User: The target is a bacterial DUF4019 domain-containing protein, possibly just one domain of it. Its site spans a helical patch and a set of strands, and the binder is an antibody Fv.

Target: MKPKSIRWRAAPIIVFAALATVTATACPAPNSPRGVVDRFIAAHYMAIDLKAAEPLCTGLALDKLHEEMRLTEGQHIDETTRKPIVHYKLTAKRESPDHIEYLFRATIDVPDGGSFEKNWMITARKQADTWKISNFSEYD

Starting Fv: VH: QVQLVQSGAEVKKPGASVKVSCKAFGYTFTYDAIHWVRQAPGQGLEWVGWIGPYGPGTNYAQKFQGRVTMTRDTSISTAYMELSRLRSDDTAVYYCARATVRNVDSIIWGQGTMVTVSS VL: DIQMTQSPSSVSASVGDRVTIACRASESIGLFLNWYQQRPGKAPQLLIYAAFKLKSGVPSRFSGSGSGTDFTLTINSLQPEDFATYYCQQNDYLPWTFGGGTKLEIK

This is the structural model for those sequences.
């Protein structure tokens, strides 16, 4: 009997292929409502790149973003070396003909070991044929 | 303890102007938007406008456009609302309210300033 | 502007009663809905934000529910200090707009 079976070669290949096909859910299209929300989260909450978030926003979200930009104008140090590690999960969604309201639970891990959670309220609204973020807020 | 303290009651004649102050205590007056809301006697609440932390980022309700100016002086932690060309239907209590840019659960209200417009 | 319709405009109730106040927005505002309590001669006080979250220090007999266009404030086991006027307010758009108020009076 061969103590050295083929187990070693076959198992990794099969597992990866099966997992890839099952878990490889297509990412939302970048210009879909969820795609715009994910890009806004990446720019606003993760990268803290308010200039990158600006073209994604309209309405009150744009007003809020412009005030955040004014508050942070002129310096910054946090050019950053370390960014928070953010995981977020959709917890509720409400669709209307011209806008979609998203609720996420986010876990935010700071490199120094601090961790906290937020609920993010984010509205995507259709203007002409494009989706933009029209409002955002948060609560614990 | 965060607190907003407003200037005292005012009595004005039609056509005059009034300037109400709102001074912040107990926190750093740097990143908060100041909203102004009024309430006529026996009536509901009506938004007048807001000023961002660094004016001139202001937004006024349409009915007050051209008659209201909102300013702030961060060196004394004070916001101002000036309403001109007063008429009797401007008689109301005027409230300032502080909100942070991201999170409205931090709203704190001043005690209100009664403005009476009468001939 | 988003119109907020609040009902009833007044209610008489006894201590220990359960009171329900309704608020409707003219278009969906998601969870961007606050409830305020206003005592006579005082400024409004934030009671509930995000439609259902109690402001710190608010008693658990208060609760909010709803999303989109239809919202409810409920006071379970009414207390003497709860006699006040209650307002809903949307903060999804500027201008902020408020419901017309519900005056809660002791019977």
């Amino acid at each position: 009997m061969k103590p050295k079976s083929i187990r070693w070669r076959a198992a990794p290949i099969i597992v990866f292929a099966a997992l890839a096909t099952v878990t490889a859910t297509a990412c939302p299209a970048p210009n879909s409502p969820r795609g715009v929300v994910d890009r806004f989260i990446a720019a606003h909450y993760m990268a803290i790149d308010l200039k990158a978030a600006e073209p994604l926003c309209t309405g009150l979200a744009l007003d809020k973003l412009h005030e955040e930009m004014r508050l942070t104008e002129g310096q910054h140090i946090d050019e950053t070396t370390r960014k928070p590690i953010v995981h977020y999960k959709l917890t509720a969604k409400r669709e209307s003909p011209d806008h979609i309201e998203y609720l996420f639970r986010a876990t935010i891990d700071v490199p120094d070991g601090g961790s906290f959670e937020k609920n993010w309220m984010i509205t995507a609204r259709k203007q002409a044929d494009t989706w933009k973020i029209s409002n955002f807020s948060e609560y614990d | 303890q965060v607190q907003l303290v407003q200037s005292g009651a005012e009595v004005k004649k039609p056509g005059a102007s009034v300037k109400v102050s709102c001074k912040a205590f107990g926190y750093t007056f740097t990143y908060d938007a100041i909203h102004w809301v009024r309430q006529a006697p026996g009536q509901g609440l009506e938004w007048v406008g807001w000023i961002g932390p660094y004016g001139p980022g202001t937004n006024y309700a349409q009915k007050f456009q051209g008659r209201v100016t909102m300013t702030r002086d961060t060196s004394i932690s004070t916001a101002y609302m000036e309403l001109s060309r007063l008429r009797s239907d401007d008689t109301a209590v005027y409230y300032c309210a502080r909100a942070t840019v991201r999170n409205v659960d931090s709203i704190i209200w001043g005690q209100g300033t009664m403005v009476t417009v009468s001939s | 502007d988003i119109q907020m319709t609040q009902s009833p405009s007044s209610v008489s109730a006894s201590v220990g009663d359960r009171v329900t106040i309704a608020c409707r927005a003219s278009e969906s505002i998601g969870l961007f809905l606050n409830w305020y309590q206003q005592r006579p001669g005082k400024a409004p006080q934030l009671l509930i934000y995000a439609a259902f979250k109690l402001k710190s220090g608010v008693p658990s007999r208060f609760s909010g529910s709803g999303s989109g266009t239809d919202f409810t404030l409920t006071i379970n086991s009414l207390q003497p200090e709860d006699f006040a006027t209650y307002y809903c307010q949307q903060n999804d758009y500027l201008p902020w707009t408020f419901g017309g108020g519900t005056k809660l009076e002791i019977k």

How do they meet?

Advisor: All structures and binding changes here come from computational prediction, not from experiments. HC and LC mark the antibody's heavy and light chain residues, numbered sequentially along each chain. HC CDR3 lies against the target's helical Lys64, Glu67 and Glu68, while the LC loops cover strand residues including Met121, Arg125, Asn135 and Tyr139.

User: What does HC Y31L + LC F52I + LC K53S do?

Advisor: It is predicted to be very harmful. HC Tyr31 in CDR1 has no stable contact, while LC Phe52 and Lys53 in CDR2 rest on target Tyr139. The variant cannot be placed reliably, and no single mutation can be blamed.

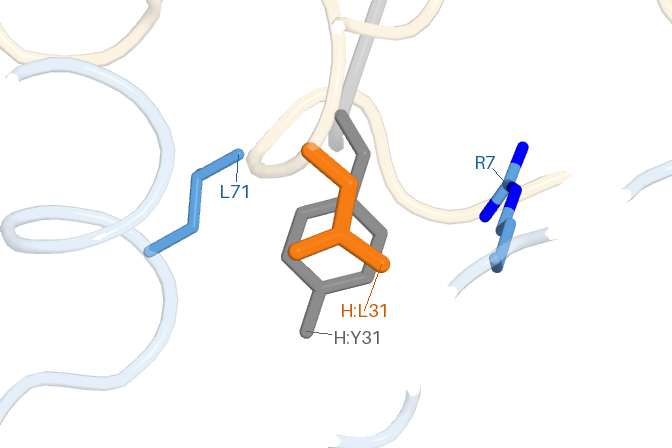
HC Y31L is shown with target Arg7 and Leu71, with the old side chain gray, the new one orange and target residues blue. The close-ups each come from a single predicted structure, whose polar contacts are dashed; the text counts only contacts that most of the models share.

User: And LC L31M?

Advisor: This mutation is predicted to be harmful. LC Leu31 in CDR1 sits against target Leu103 and Met121, and methionine leaves the binding mode uncertain. A branched side chain may fit this hydrophobic patch better than a flexible one.

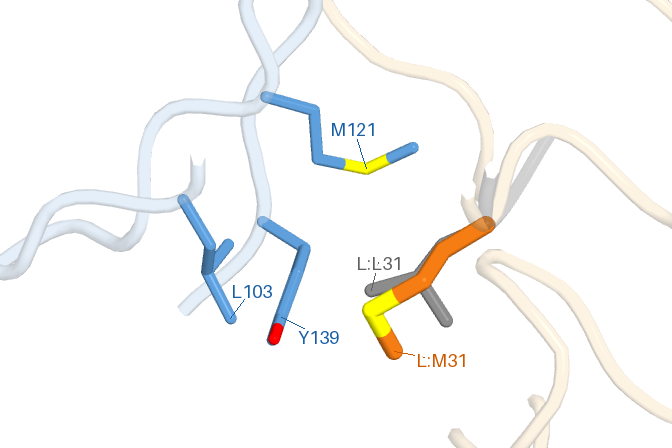
LC L31M is shown with target Leu103, Met121 and Tyr139.

User: What about HC N103R?

Advisor: It is predicted to be helpful and joins the parent sequence, the best design so far. In CDR3, asparagine only grazes target Ser137, whereas arginine lies against Tyr139 and forms a salt bridge with Asp140, apparently outweighing the nearby positive charge of Lys118.

The pose also shifts. HC Arg102 gains a backbone hydrogen bond with target Glu138 and HC Val104 reaches Met121, while some packing elsewhere is lost, including HC Val101 against target Glu67.

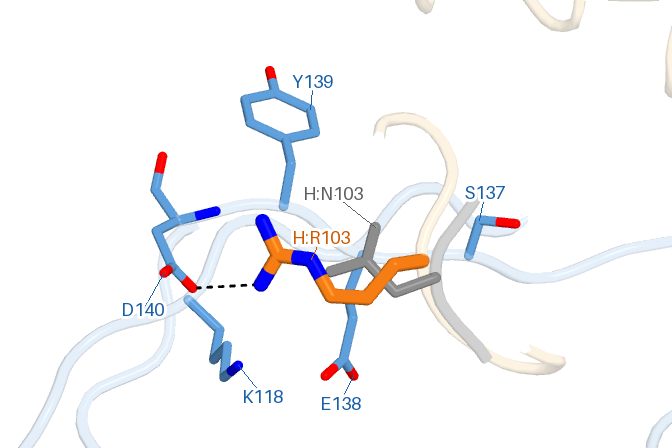
HC N103R is shown with target Lys118, Ser137, Tyr139 and Asp140.

User: How does LC F32Q + LC F52V + LC K53W compare?

Advisor: This step is predicted to be strongly harmful, and yields no dependable pose. In the parent sequence, LC Phe32 in CDR1 covers target Met121, Asn135 and Ser137, LC Phe52 is peripheral, and LC Lys53 meets target Tyr139. Losing the CDR1 ring may matter, but its effect is not isolated.

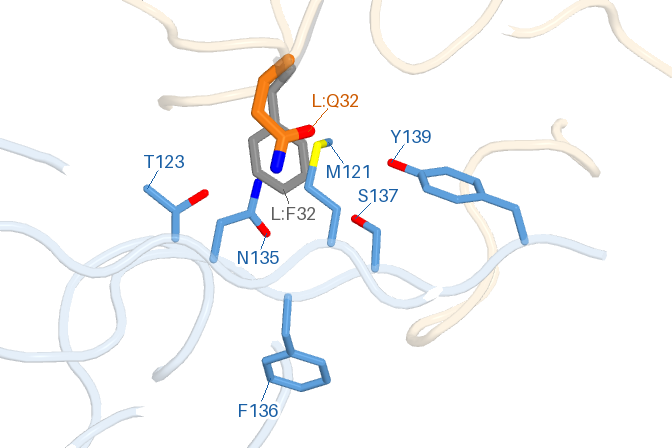
LC F32Q is shown with target Met121, Asn135, Phe136 and Ser137.

User: What happens with HC V101L?

Advisor: Predicted to be helpful, it is carried forward. Valine at this CDR3 position touches target Lys64. Leucine makes a backbone hydrogen bond to Lys64 and packs against Glu67 and Glu68, so its extra length probably improves the fit along the helix.

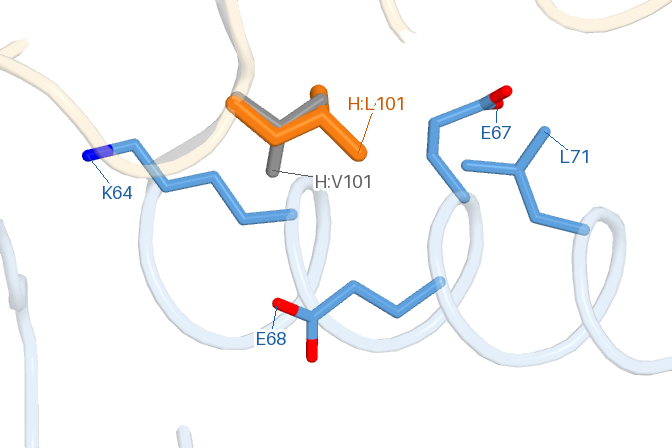
HC V101L is shown with target Lys64, Glu67, Glu68 and Leu71.

User: And HC V104I + LC F52W + LC L94M?

Advisor: Together they are predicted to be very harmful. HC residue 104 still meets target Met121, Glu138 and Tyr139, LC residue 52 still skims target Tyr139, and LC residue 94 in CDR3 stays on target Leu60. HC Leu101 loses target Glu68, but the contacts hardly explain so large a drop.

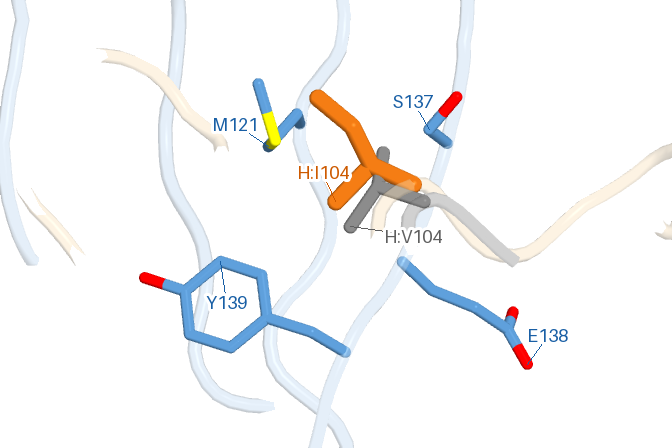
HC V104I is shown with target Met121, Ser137, Glu138 and Tyr139.

User: What of LC F32E + LC Y49N + LC D92T?

Advisor: The set is predicted to be severely harmful, with no trustworthy pose. It replaces the LC Phe32 ring on target Met121, framework LC Tyr49 on target Tyr139, and LC Asp92 in CDR3, which bonds to target Arg125 and Asn135. Lost aromatic packing or a lost salt bridge could contribute.

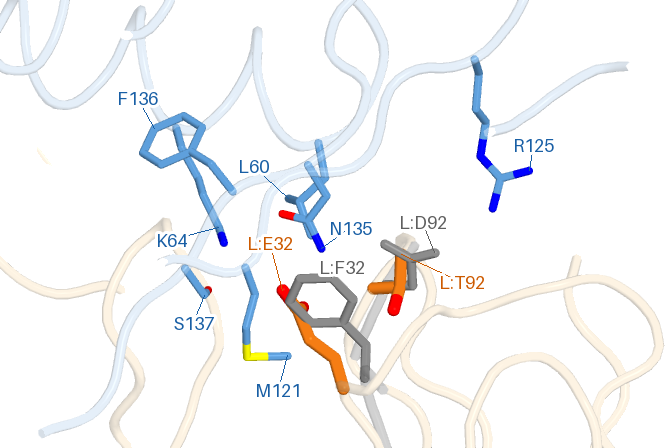
LC F32E + LC D92T is laid onto the earlier pose, with target Met121, Arg125, Asn135 and Ser137.

User: How does HC V104P fare?

Advisor: It is predicted to be harmless but no gain, so valine stays. Proline, which lacks a backbone NH, gives up the hydrogen bond with target Glu138 and the packing on Met121 and Tyr139. The antibody shifts, and new helix contacts, such as HC Tyr31 on target Arg70 and HC Tyr54 on target His66, may compensate.

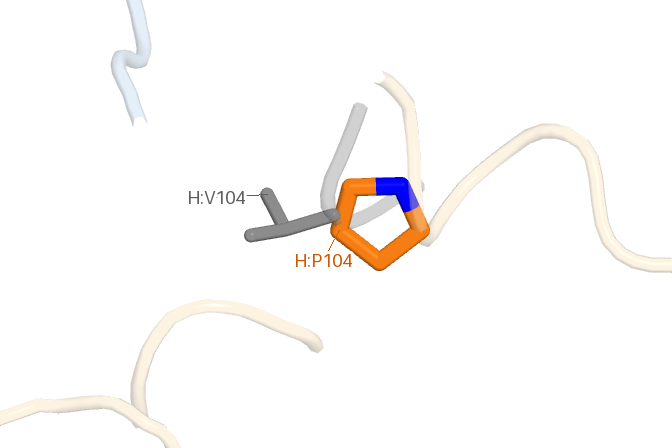
HC V104P is shown with the old binder laid onto the new pose and no target residue close enough to draw.

User: What if HC R103N restores the asparagine?

Advisor: The reversal is predicted to be harmful. The salt bridge to target Asp140 disappears, and asparagine only brushes Lys118 and Glu138. This supports the charge pair as the reason arginine is favored.

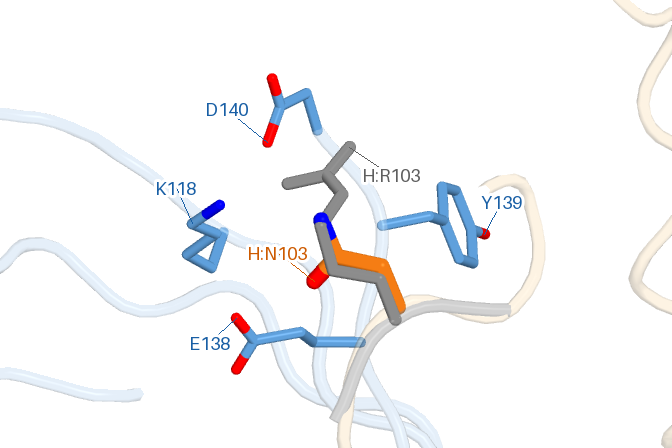
HC R103N is shown with target Lys118, Glu138, Tyr139 and Asp140.

User: And LC K53I alone?

Advisor: Isoleucine here is predicted to be harmful. Both side chains lie against target Tyr139, so the contacts do not explain it. Lysine's reach or charge may suit the aromatic ring better.

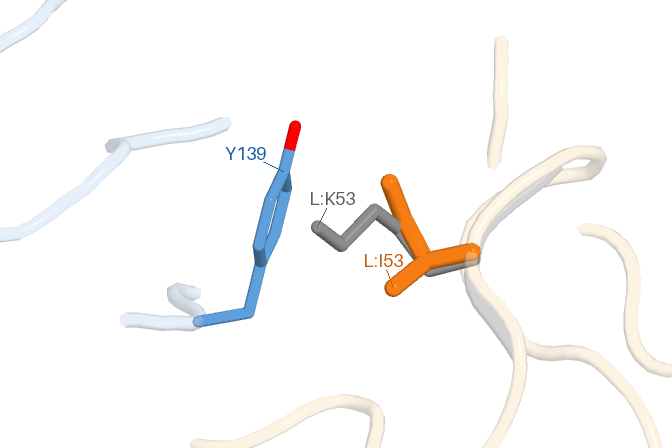
LC K53I is shown with target Tyr139.

User: What does HC R103S + LC F32Y + LC L94S do?

Advisor: It is predicted to be very harmful, and no reliable complex emerges. The serines remove the HC Arg103 charge facing target Asp140 and the LC Leu94 bulk on target Leu60, while tyrosine adds a hydroxyl to the ring beside target Met121. Their effects cannot be separated.

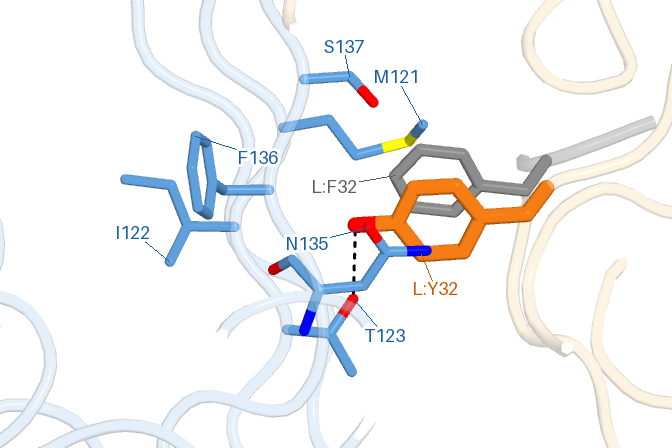
LC F32Y is shown with target Met121, Thr123, Asn135 and Ser137.

User: How about HC P53R?

Advisor: This one is predicted to be harmless, about level with the parent sequence, and is not kept. Proline in CDR2 rests on target Glu67 and Leu71. Arginine retains Leu71 and makes a backbone hydrogen bond to Glu67, without forming a salt bridge.

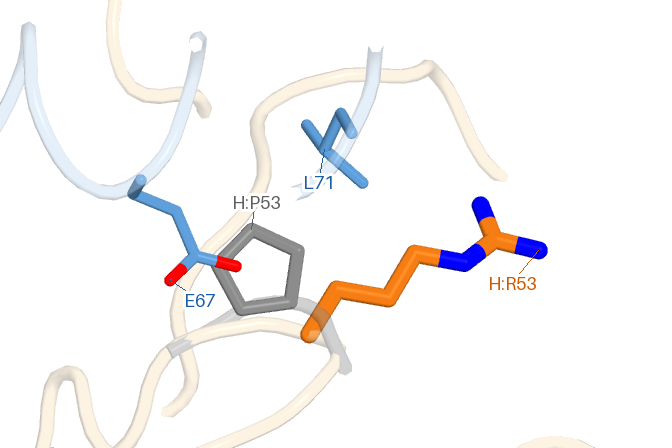
HC P53R is shown with target Glu67 and Leu71.

User: And HC T100D + LC F52I + LC Y93E?

Advisor: The combination is predicted to be helpful, and all three enter the parent sequence. In CDR3, LC Tyr93 hydrogen bonds to and leans on target Arg125, whereas glutamate forms a salt bridge with it. HC residue 100 has no stable contact before or after, and LC residue 52 loses its faint touch on target Tyr139.

Nearby, LC Asp92 gains a hydrogen bond to target Thr123 but approaches the like-charged Glu101. The new salt bridge is a plausible cause of the gain, though no variant tests it alone.

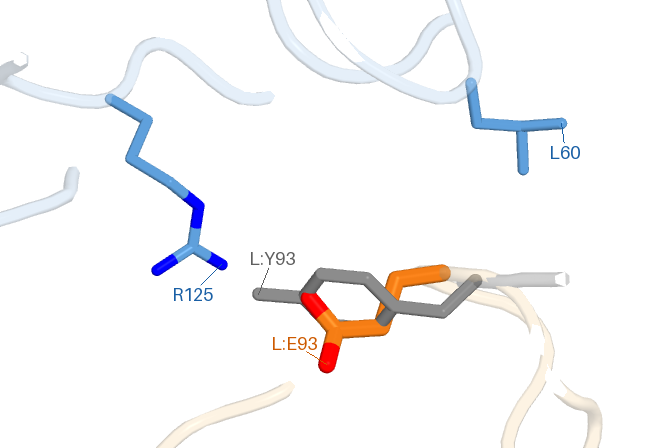
LC Y93E is shown with target Leu60 and Arg125.

User: What about LC N91Q?

Advisor: It is predicted to be neutral, so asparagine remains. Either residue at this CDR3 position makes a backbone hydrogen bond to target Asn135, which probably depends little on side chain length.

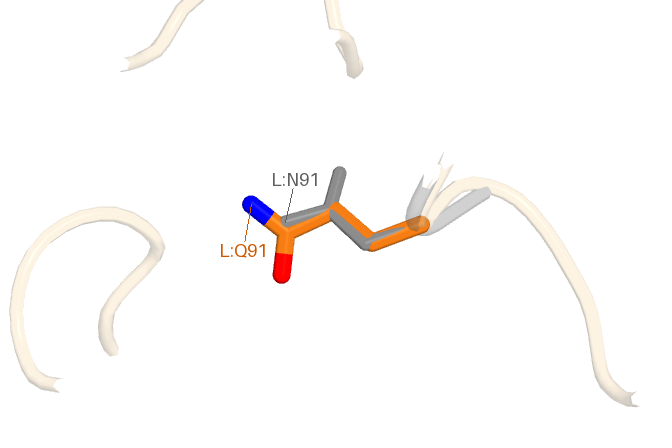
LC N91Q is shown with no target residue close enough to draw.

User: How does HC P53L + HC V104F + LC S28N fare?

Advisor: This step is predicted to be harmful. HC Leu53 stays on target Leu71, and HC Phe104 extends its packing to target Ser137 and Glu138. In CDR1, LC Asn28 trades serine's hydrogen bonds to target His99 and Glu101 for packing on His99 and a backbone bond to Arg125. LC Gly30 also loses target Glu101, and LC Glu27 its salt bridge to target Arg125. Disturbing that polar network may outweigh the added packing.

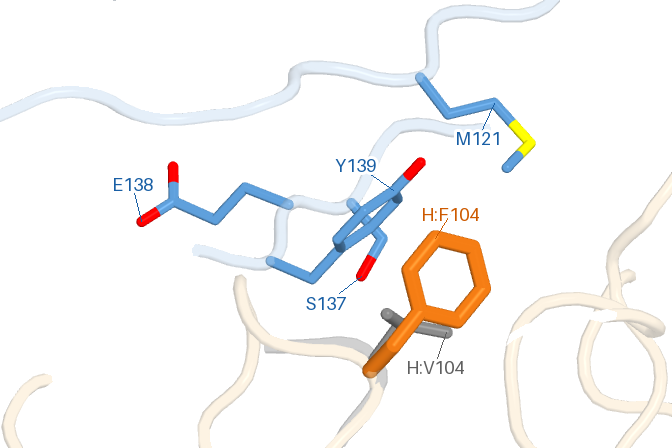
HC V104F is shown with target Met121, Ser137, Glu138 and Tyr139.

User: And HC R102Q + LC S28R + LC F32V?

Advisor: These are predicted to be strongly harmful together. HC Gln102 reduces arginine's salt bridge with target Glu68 to a hydrogen bond and loses His44. LC Val32 keeps target Met121 but no longer reaches Asn135 or Ser137. LC Arg28 gains a salt bridge to target Glu101, which seemingly cannot offset those losses.

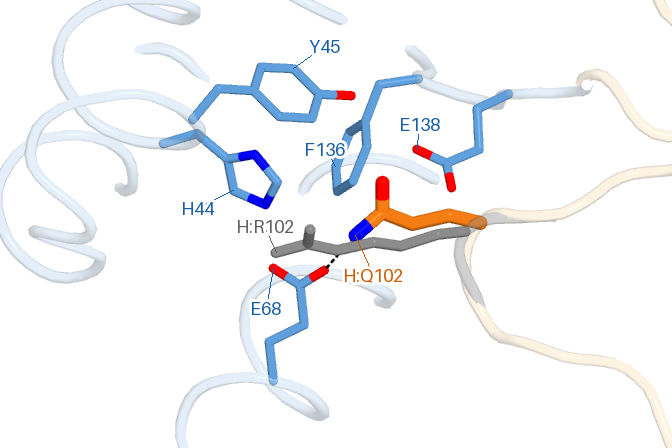
HC R102Q is shown with target His44, Glu68, Phe136 and Glu138.

User: What does HC P53L do by itself?

Advisor: Alone it is predicted to be harmless, and the parent sequence stays unchanged. Like arginine, leucine keeps target Leu71 and makes a backbone hydrogen bond to Glu67. The harm from the earlier set containing it therefore probably involves HC V104F, LC S28N or their combined effect.

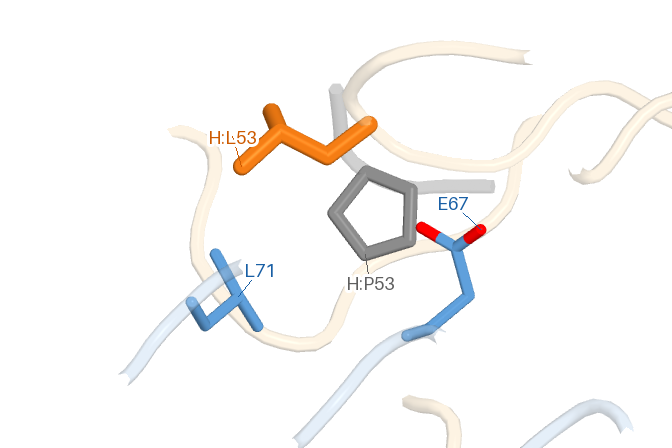
HC P53L is shown with target Glu67 and Leu71.

User: Which design is best overall, and what does this target want?

Advisor: The best carries HC T100D + HC V101L + HC N103R + LC F52I + LC Y93E. It is predicted to be far better than the start, with a confidently modelled interface.

Final Fv: VH: QVQLVQSGAEVKKPGASVKVSCKAFGYTFTYDAIHWVRQAPGQGLEWVGWIGPYGPGTNYAQKFQGRVTMTRDTSISTAYMELSRLRSDDTAVYYCARADLRRVDSIIWGQGTMVTVSS VL: DIQMTQSPSSVSASVGDRVTIACRASESIGLFLNWYQQRPGKAPQLLIYAAIKLKSGVPSRFSGSGSGTDFTLTINSLQPEDFATYYCQQNDELPWTFGGGTKLEIK

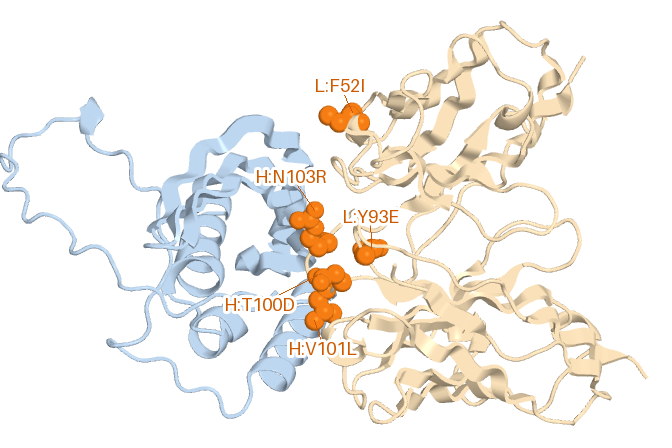
The whole final complex is shown with the target pale blue, the binder pale orange and side chains that differ from the start as orange spheres.

The predictions favor an HC CDR3 that links helix and strands: leucine at 101 against target Glu67, arginine at 102 paired with target Glu68, and arginine at 103 paired with target Asp140. On the LC, they favor leucine at 31 and lysine at 53, the latter against target Tyr139. Evidence from combined mutations also points to LC Phe32 over target Met121, LC Leu94 on target Leu60, LC Glu93 facing target Arg125, and LC Ser28 and Asp92 hydrogen bonding to the strands.

HC positions 53 and 104 and LC position 91 tolerate the single mutations tried, without gain. The predictions argue against removing the HC CDR3 arginines or trading the LC polar network for bulk, and every set that replaces LC Phe32 fares far worse.